# Substitutions in a minibinder against a Chloroflexota nucleotidyltransferase domain

A phenylalanine juts from a helix of the target, a polymerase beta nucleotidyltransferase domain-containing protein from unclassified Chloroflexota. The site runs along this helix and across a neighbouring strand and loop.

Target sequence: MTADRDWLRRFCYNLCMELSEEQRQKLRELGEKFDLELVLLYGSRIKGTSHEGSDVDIAVFTKKPIDFRTFLSLYSALSEVLAPLEGELDLVDLRGKDPLFLYQIFANSWLLYGDPTAYNEFRAFAFRNYFDSRDIFRLEKILVHRYQEYLNKTYAR

Starting binder, 82 residues: QHYGEFFEEFDEDDDGYRWYLDLYVRPNEDGDEYEARVFIYRENDDDDDYEYEYYYYGVIRNDDYDEIADEIEDLLDDAIAQ

Computed backbone of the complex, before any changes:
């Protein structure tokens, strides 16, 4: 009951406070223009510690590696879309980040753009990679389980 | 901590050197220009303990991101050419 109420409070706050419909449409157009897989909001604005002037922490996941010119264009475009939130934009590309960083981002983030199924799949991958690198015993058990699943799929048709 | 943060690794040049770019971008205090802190460097091949050899490190200021990108491209081309 308490966890459900906390979830509802966060959900209602998100719907009321973060992005207008106009901003969402501009973000969708930006995601298509730059061929983005995901755009995530994270950091203090998710954790409920934010105030006016808090950083706007944005993580993107691109379908392909980008170059510095594309990154500068993306930074400029995102800054314009997110300007009404009145915070300085922190922007990071999730490609190539280590498992701890990915785990922290996906553990506490809001999906602003992208396919929710893809988001959940990336989130599950980030959690699995983090826990696999934390616990050798868990890693051994997970690998055995994955091998058993592989055999079942391969031979159980 | 209030930056767009970007790193790029380039393919080896004709001499076999691999070049790198570190880029940190933010608006200035007045919000009328971008400030891009730029590092362009490569591995030094003359010493086992050698770190990177920096060709450029500085700040590029412009209100137009394309102009900043053009300047970075020129610096990178100059570095790779010699």
């Amino acid at each position: 009951m308490t966890a459900d109420r906390d979830w509802l409070r966060r959900f209602c706050y998100n719907l009321c406070m973060e992005l207008s419909e106009e901003q969402r449409q501009k973000l969708r157009e930006l995601g298509e223009k730059f061929d983005l897989e995901l755009v995530l909001l994270y950091g203090s604005r998710i954790k409920g510690t934010s105030h006016e002037g808090s950083d706007v922490d944005i993580a993107v996941f691109t379908k392909k590696p980008i170059d510095f010119r594309t990154f500068l264009s993306l930074y400029s475009a995102l800054s314009e879309v997110l300007a009404p939130l009145e915070g300085e934009l922190d922007l990071v590309d999730l490609r190539g980040k280590d498992p701890l960083f990915l785990y922290q981002i996906f553990a506490n983030s809001w999906l602003l753009y992208g396919d929710p199924t893809a988001y959940n799949e990336f989130r599950a991958f980030a959690f699995r990679n983090y826990f696999d690198s934390r616990d050798i015993f868990r890693l051994e058990k997970i690998l055995v389980h994955r091998y058993q699943e592989y055999l079942n799929k391969t031979y159980a048709r | 901590q209030h930056y767009g943060e970007f790193f790029e690794e380039f393919d080896e040049d004709d001499d076999g050197y691999r070049w790198y770019l570190d880029l940190y971008v933010r608006p200035n205090e007045d919000g009328d220009e971008y400030e891009a802190r730029v590092f362009i460097y490569r591995e030094n091949d003359d010493d086992d303990d050698y770190e990177y050899e920096y060709y450029y490190y500085g700040v590029i200021r412009n209100d137009d991101y394309d102009e900043i990108a053009d300047e970075i491209e020129d610096l990178l081309d100059d570095a790779i050419a010699q």

That phenylalanine is the target's F68, initially surrounded by the binder's F6, L21, A69 and I72. All structures and outcomes here are computed rather than measured. Each step applies its substitutions to the running best binder.

## E5I and V25Y

Do E5I and V25Y hurt binding? Yes, predicted binding falls sharply, and the starting design stays.

The binder's loop residue E5 pairs its backbone with target L91, while V25, on strand 2, rests against target L72 and Y75. The variant cannot be placed reliably. Tyrosine may crowd the helix, but either substitution could be responsible.

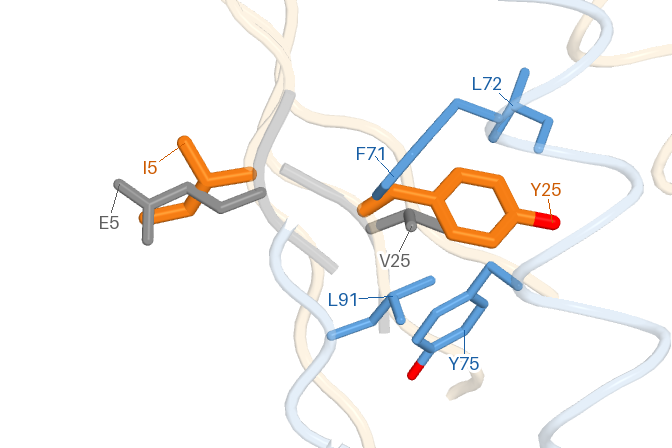
E5I and V25Y are overlaid on the earlier pose, with old side chains gray, new ones orange, and target F71, L72, Y75 and L91 blue. Only one of the repeated predictions is pictured each time, with dashes for its possible hydrogen bonds; the text counts only contacts that most of the models share.

## G4P

Does G4P do anything to binding at all? Yes, it strengthens predicted binding and becomes the running best.

The loop glycine only grazes target F71, Y75, L89 and L91. With proline the pose shifts, and its backbone hydrogen-bonds to target K97. Binder Y3 trades backbone pairing with target L91 for contact with D98. Proline's rigidity may favor this arrangement.

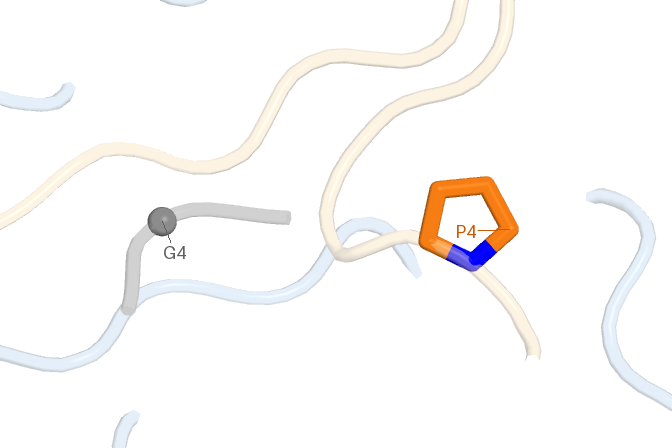
G4P is shown with the old binder overlaid on the new pose.

## Y3H and I72V

What do Y3H and I72V do to affinity for the target? They lower predicted affinity greatly and are dropped.

Binder Y3 lies against target K97 and D98, and I72, in the binder's helix, touches target F68. Both replacements offer less nonpolar surface, but no dependable pose emerges to show which matters.

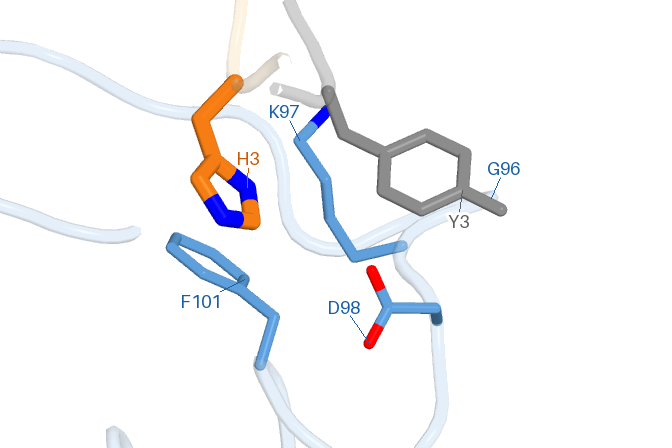
Y3H appears beside target K97, D98 and F101.

## Y65V

Does Y65V hurt binding? No, it is predicted to help, and it is carried forward.

This helix tyrosine contacts target L72, S73 and S76, hydrogen-bonding to S73. Valine keeps only L72 and S76, and binder D66 loses its salt bridge to target R69. A compact side chain may fit more easily, though these losses do not explain the gain.

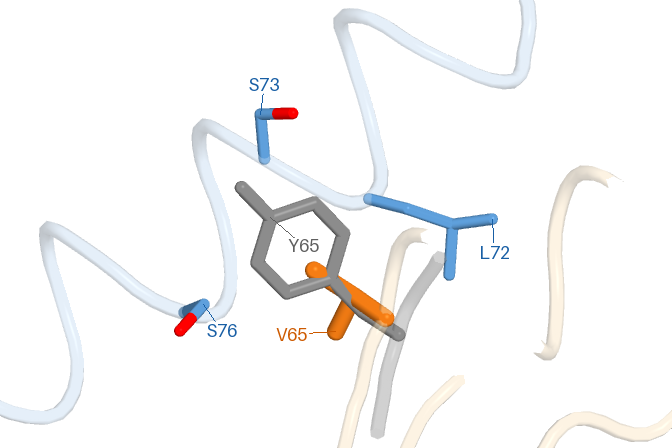
Y65V faces target L72, S73 and S76.

## E73R

Does E73R change binding at all? Not really, it is predicted to be neutral, so E73 stays.

The helix glutamate forms a salt bridge with target R69, whereas arginine leans on target F68. Binder D66 regains its bridge to R69, which may compensate.

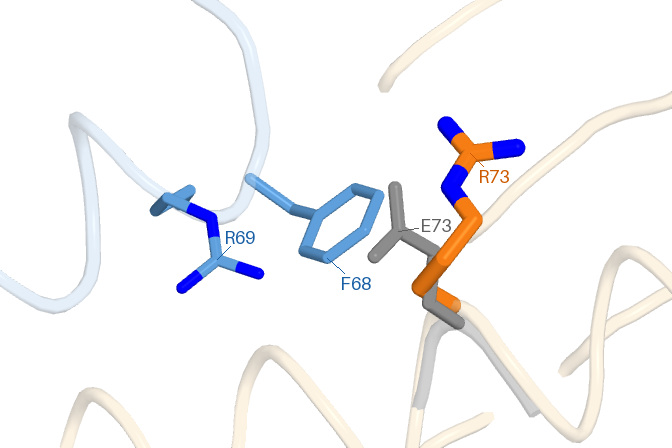
E73R is drawn with target F68 and R69.

## E5G and F7R

What do E5G and F7R do to affinity? They leave the prediction about unchanged, and neither is kept.

Glycine gives up packing against target L91 but removes a negative charge near target D90, and backbone pairing with D93 survives. On strand 1, F7 touches target G96, while arginine finds no lasting partner. Reduced repulsion may offset the lost packing.

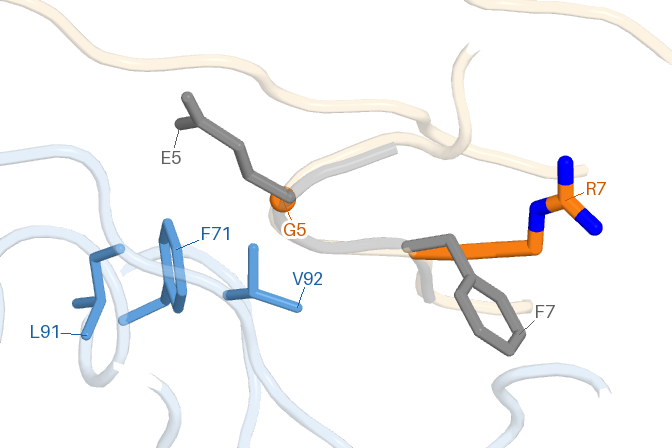
E5G and F7R appear near target F71, L91 and V92, with the old binder overlaid on the new pose.

## Y34D and V65Y

Do Y34D and V65Y hurt binding? Yes, severely in the prediction, so the running best stands.

Y34, on strand 3, lies against target Y75 and hydrogen-bonds to S76, contacts that aspartate loses. The restored Y65 meets target L72 and Y75 in place of valine's L72 and S76. Losing the ring at 34 plausibly adds to the cost of undoing Y65V, but their shares are unknown.

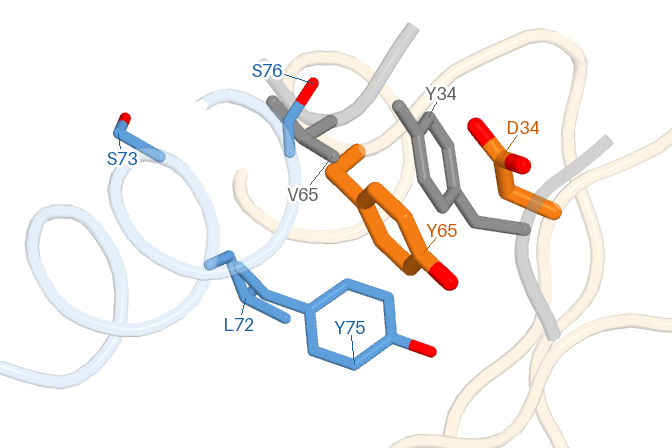
Y34D and V65Y are shown with target L72, S73, Y75 and S76.

## Y3N and E8Q

Do Y3N and E8Q do anything to binding? Yes, they strengthen modelled binding, and both join the running best.

Like tyrosine, asparagine touches target F101 and hydrogen-bonds to D98, but it also reaches the D98 backbone and K97. On strand 1, glutamine preserves glutamate's contact with target D67 and its hydrogen bond to the F68 backbone, while shedding a charge beside that aspartate. Binder D66 again bridges to target R69. Either substitution could supply the gain.

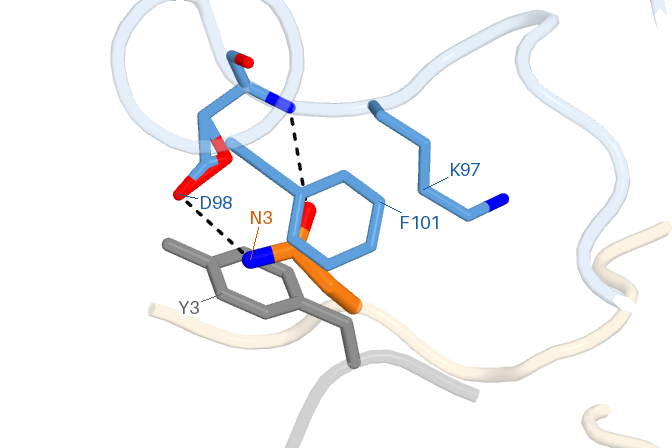
Y3N sits beside target K97, D98 and F101.

## N3L and D66W

What do N3L and D66W do to affinity? They lower computed affinity and are discarded.

Leucine still touches target F101, but its side chain cannot make asparagine's hydrogen bonds to D98. In the binder's helix, tryptophan replaces the salt bridge to target R69 with a glancing contact. Both remove polar interactions, so both may contribute.

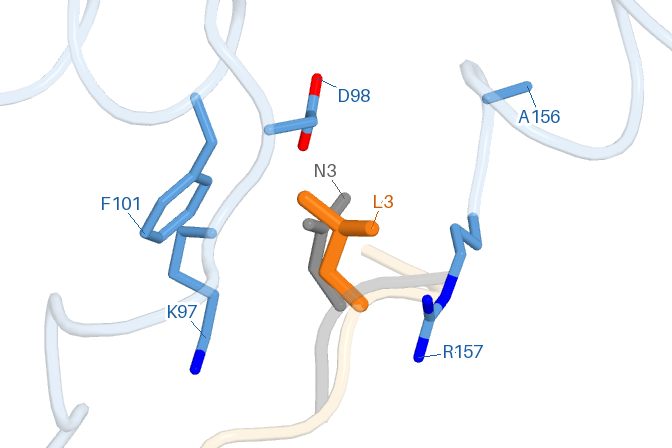
N3L is drawn with target K97, D98 and F101.

## Q1G

Does Q1G hurt binding? No, predicted binding is essentially unchanged, and Q1 stays.

Either terminal residue merely brushes target D98, so there seems little to lose.

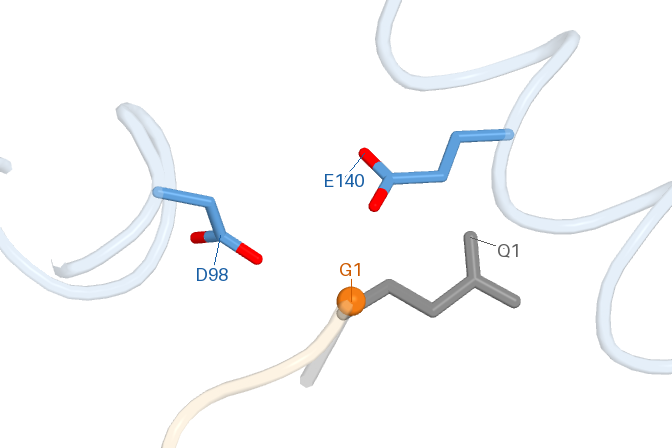
Q1G appears with target D98 and E140, the old binder overlaid on the new pose.

## P4A

Does P4A affect binding at all? Yes, it weakens predicted binding, so proline remains.

Alanine nestles against target F71, Y75 and L91, but proline's backbone bond to K97 disappears, as do binder N3's bonds to target D98. Since proline outperforms both glycine and alanine, it probably helps by shaping the loop toward K97 and D98.

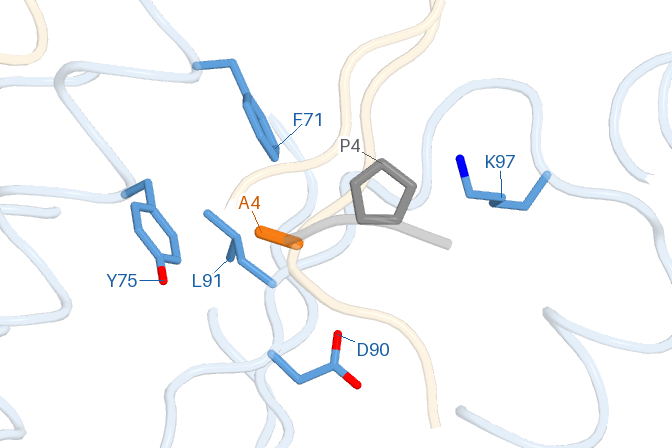
P4A is shown among target F71, Y75, L91 and K97.

## Y34W and I72M

What do Y34W and I72M do to affinity? They leave expected affinity about the same and are not adopted.

Tryptophan covers target Y75 and S76 without tyrosine's hydrogen bond, and methionine takes over isoleucine's contact with target F68. This suggests that packing matters more here than the bond to S76.

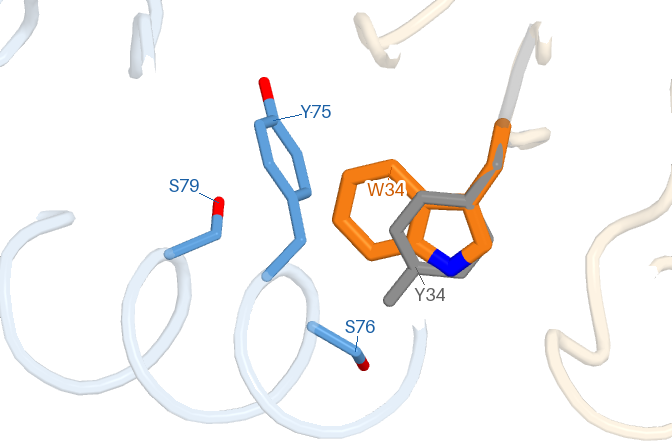
Y34W faces target Y75, S76 and S79, with the old binder overlaid on the new pose.

## P27S

Does P27S hurt binding? No, modelled binding hardly moves, and P27 stays.

On strand 2, proline's contact with target E88 gives way to a hydrogen bond from the serine backbone to target Y75, apparently an even trade.

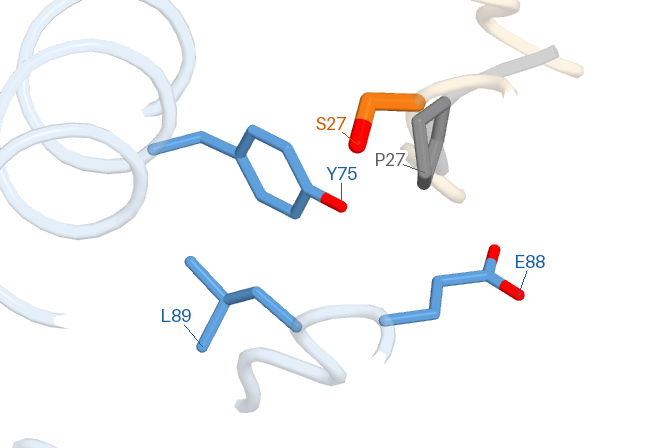
P27S lies near target Y75, E88 and L89.

## F6M and L23Q

Do F6M and L23Q do anything to binding? Yes, they greatly weaken it in the prediction and are dropped.

F6, on strand 1, spans target I66, D67, F68, F71 and D93, while methionine misses I66 and D93. On strand 2, glutamine keeps leucine's contact with target L72 and adds a hydrogen bond to the F68 backbone. Burying an amide may cost more than that bond repays, though the lost ring could matter as much.

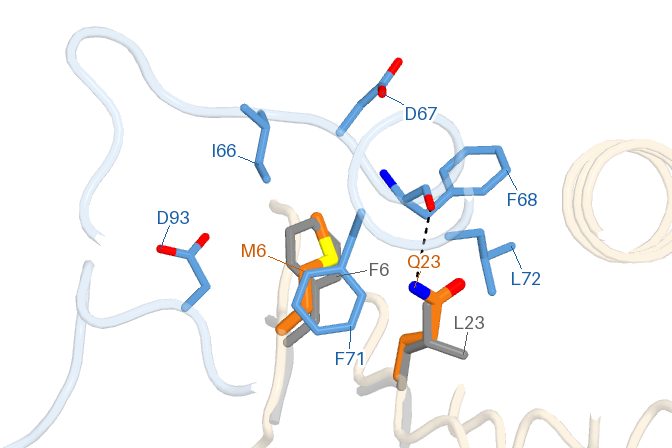
F6M and L23Q appear with target I66, F68, F71, L72 and D93.

## D70E

What does D70E do to affinity? It leaves predicted affinity roughly unchanged, so D70 remains.

The longer helix side chain scarcely meets target R69, and the salt bridges from binder positions 70 and 66 both lapse. R69 seems not to need every acidic partner, perhaps because water competes for exposed charges.

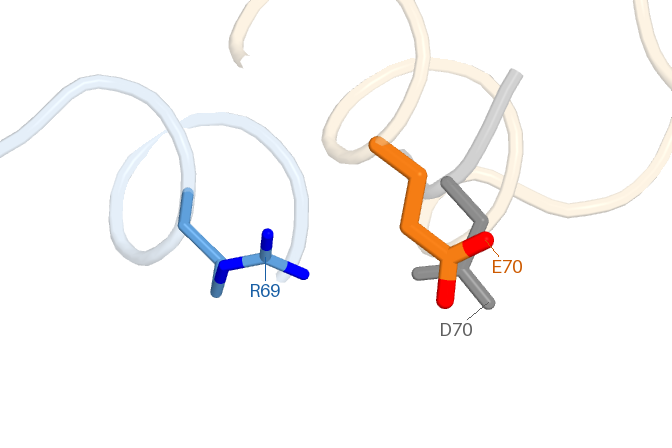
D70E is shown beside target R69.

## N3Y and F6G

Do N3Y and F6G hurt binding? Yes, computed binding is weaker, and neither is kept.

In a shifted pose, tyrosine loses asparagine's hold on target K97, D98 and F101. Glycine swaps the ring's packing for backbone bonds to target D93 and K97, while binder F7 moves onto target I66, D67 and F68. That replacement hints that this patch favors an aromatic ring, though neither substitution is tested alone.

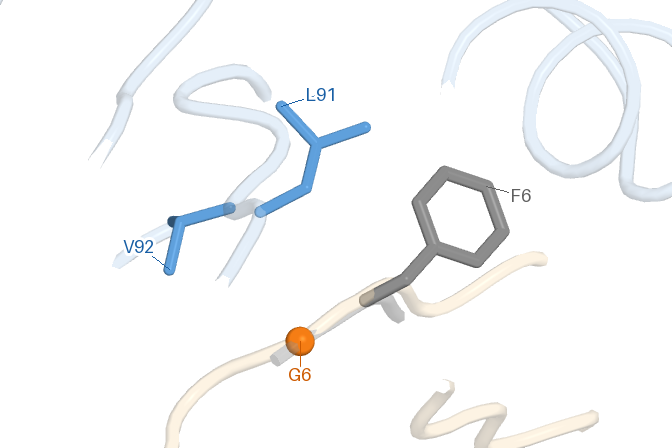
F6G appears near target L91 and V92, with the old binder overlaid on the new pose.

## V65I and A69G

Do V65I and A69G change binding at all? Not really, the pair is predicted to be neutral, and the running best stands.

Isoleucine touches target L72 and S76 as valine does. One helical turn along, glycine exchanges alanine's packing against target F68 and R69 for a backbone hydrogen bond to R69, which may balance the loss.

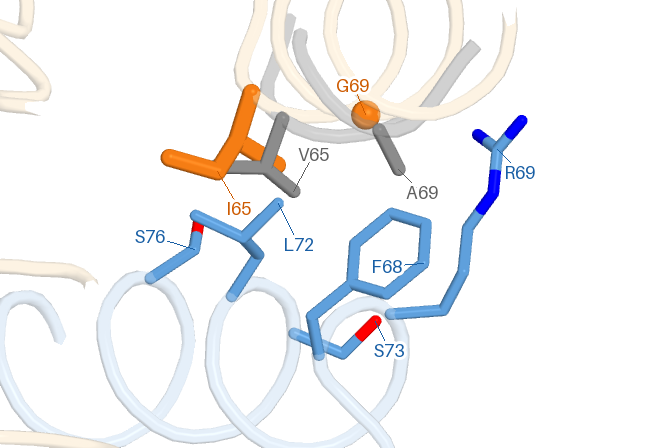
V65I and A69G face target F68, R69, L72 and S76.

## E5W and R26I

What do E5W and R26I do to affinity? They lower predicted affinity steeply and are discarded.

Tryptophan keeps the backbone pairing with target D93 but lies on D90 and V92 instead of L91. Position 26, on strand 2, only skims the target either way. The pose shifts and binder V25 leaves target L72. Tryptophan's bulk or the loss of arginine's charge near target E88 could be responsible.

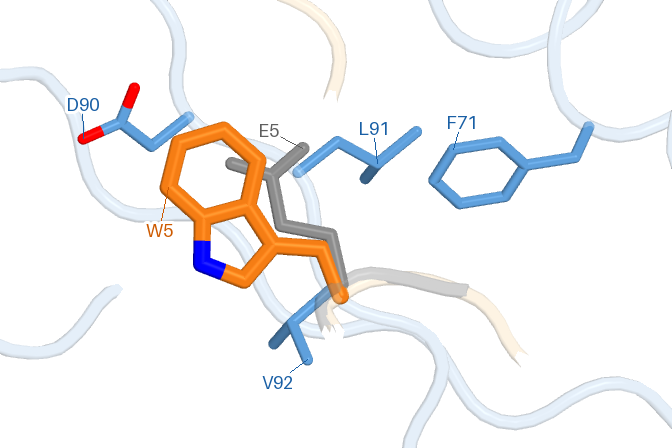
E5W is drawn with target F71, D90, L91 and V92.

## What this target wants from a binder

The overall best design carries Y3N, G4P, E8Q and Y65V. It is confidently modelled and predicted to bind far better than the start.

Final sequence: QHNPEFFQEFDEDDDGYRWYLDLYVRPNEDGDEYEARVFIYRENDDDDDYEYEYYYYGVIRNDDVDEIADEIEDLLDDAIAQ

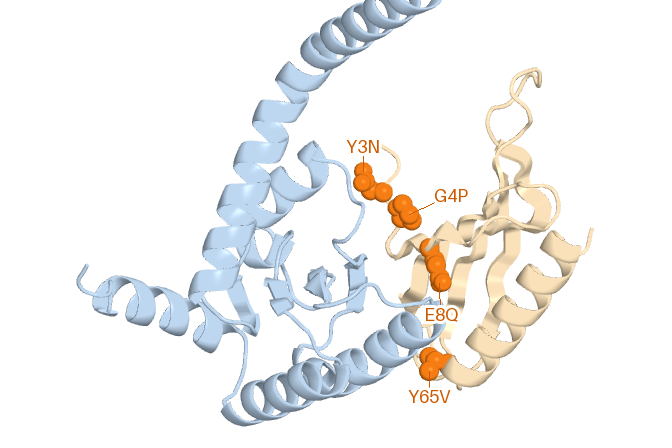
The final complex shows the target in pale blue and the binder in pale orange, with substituted side chains as orange spheres.

The predictions favor a nonpolar face over target F68, F71, L72 and Y75, supplied by binder F6, F10, L21, L23, V25, I68, A69 and I72, with an aromatic ring at 34 and a branched aliphatic residue at 65. They also favor proline at 4, backbone pairing between position 5 and target D93, and, as a pair, amides at 3 and 8. The acids around target R69 appear individually dispensable.

Avoid glycine or alanine at 4 and tyrosine at 65. On the less certain evidence of paired substitutions, the predictions also discourage removing the ring at 6 or 34, losing the hydrogen bonds at 3, placing a polar residue at 23, and adding hydrophobic bulk at 5 or 25.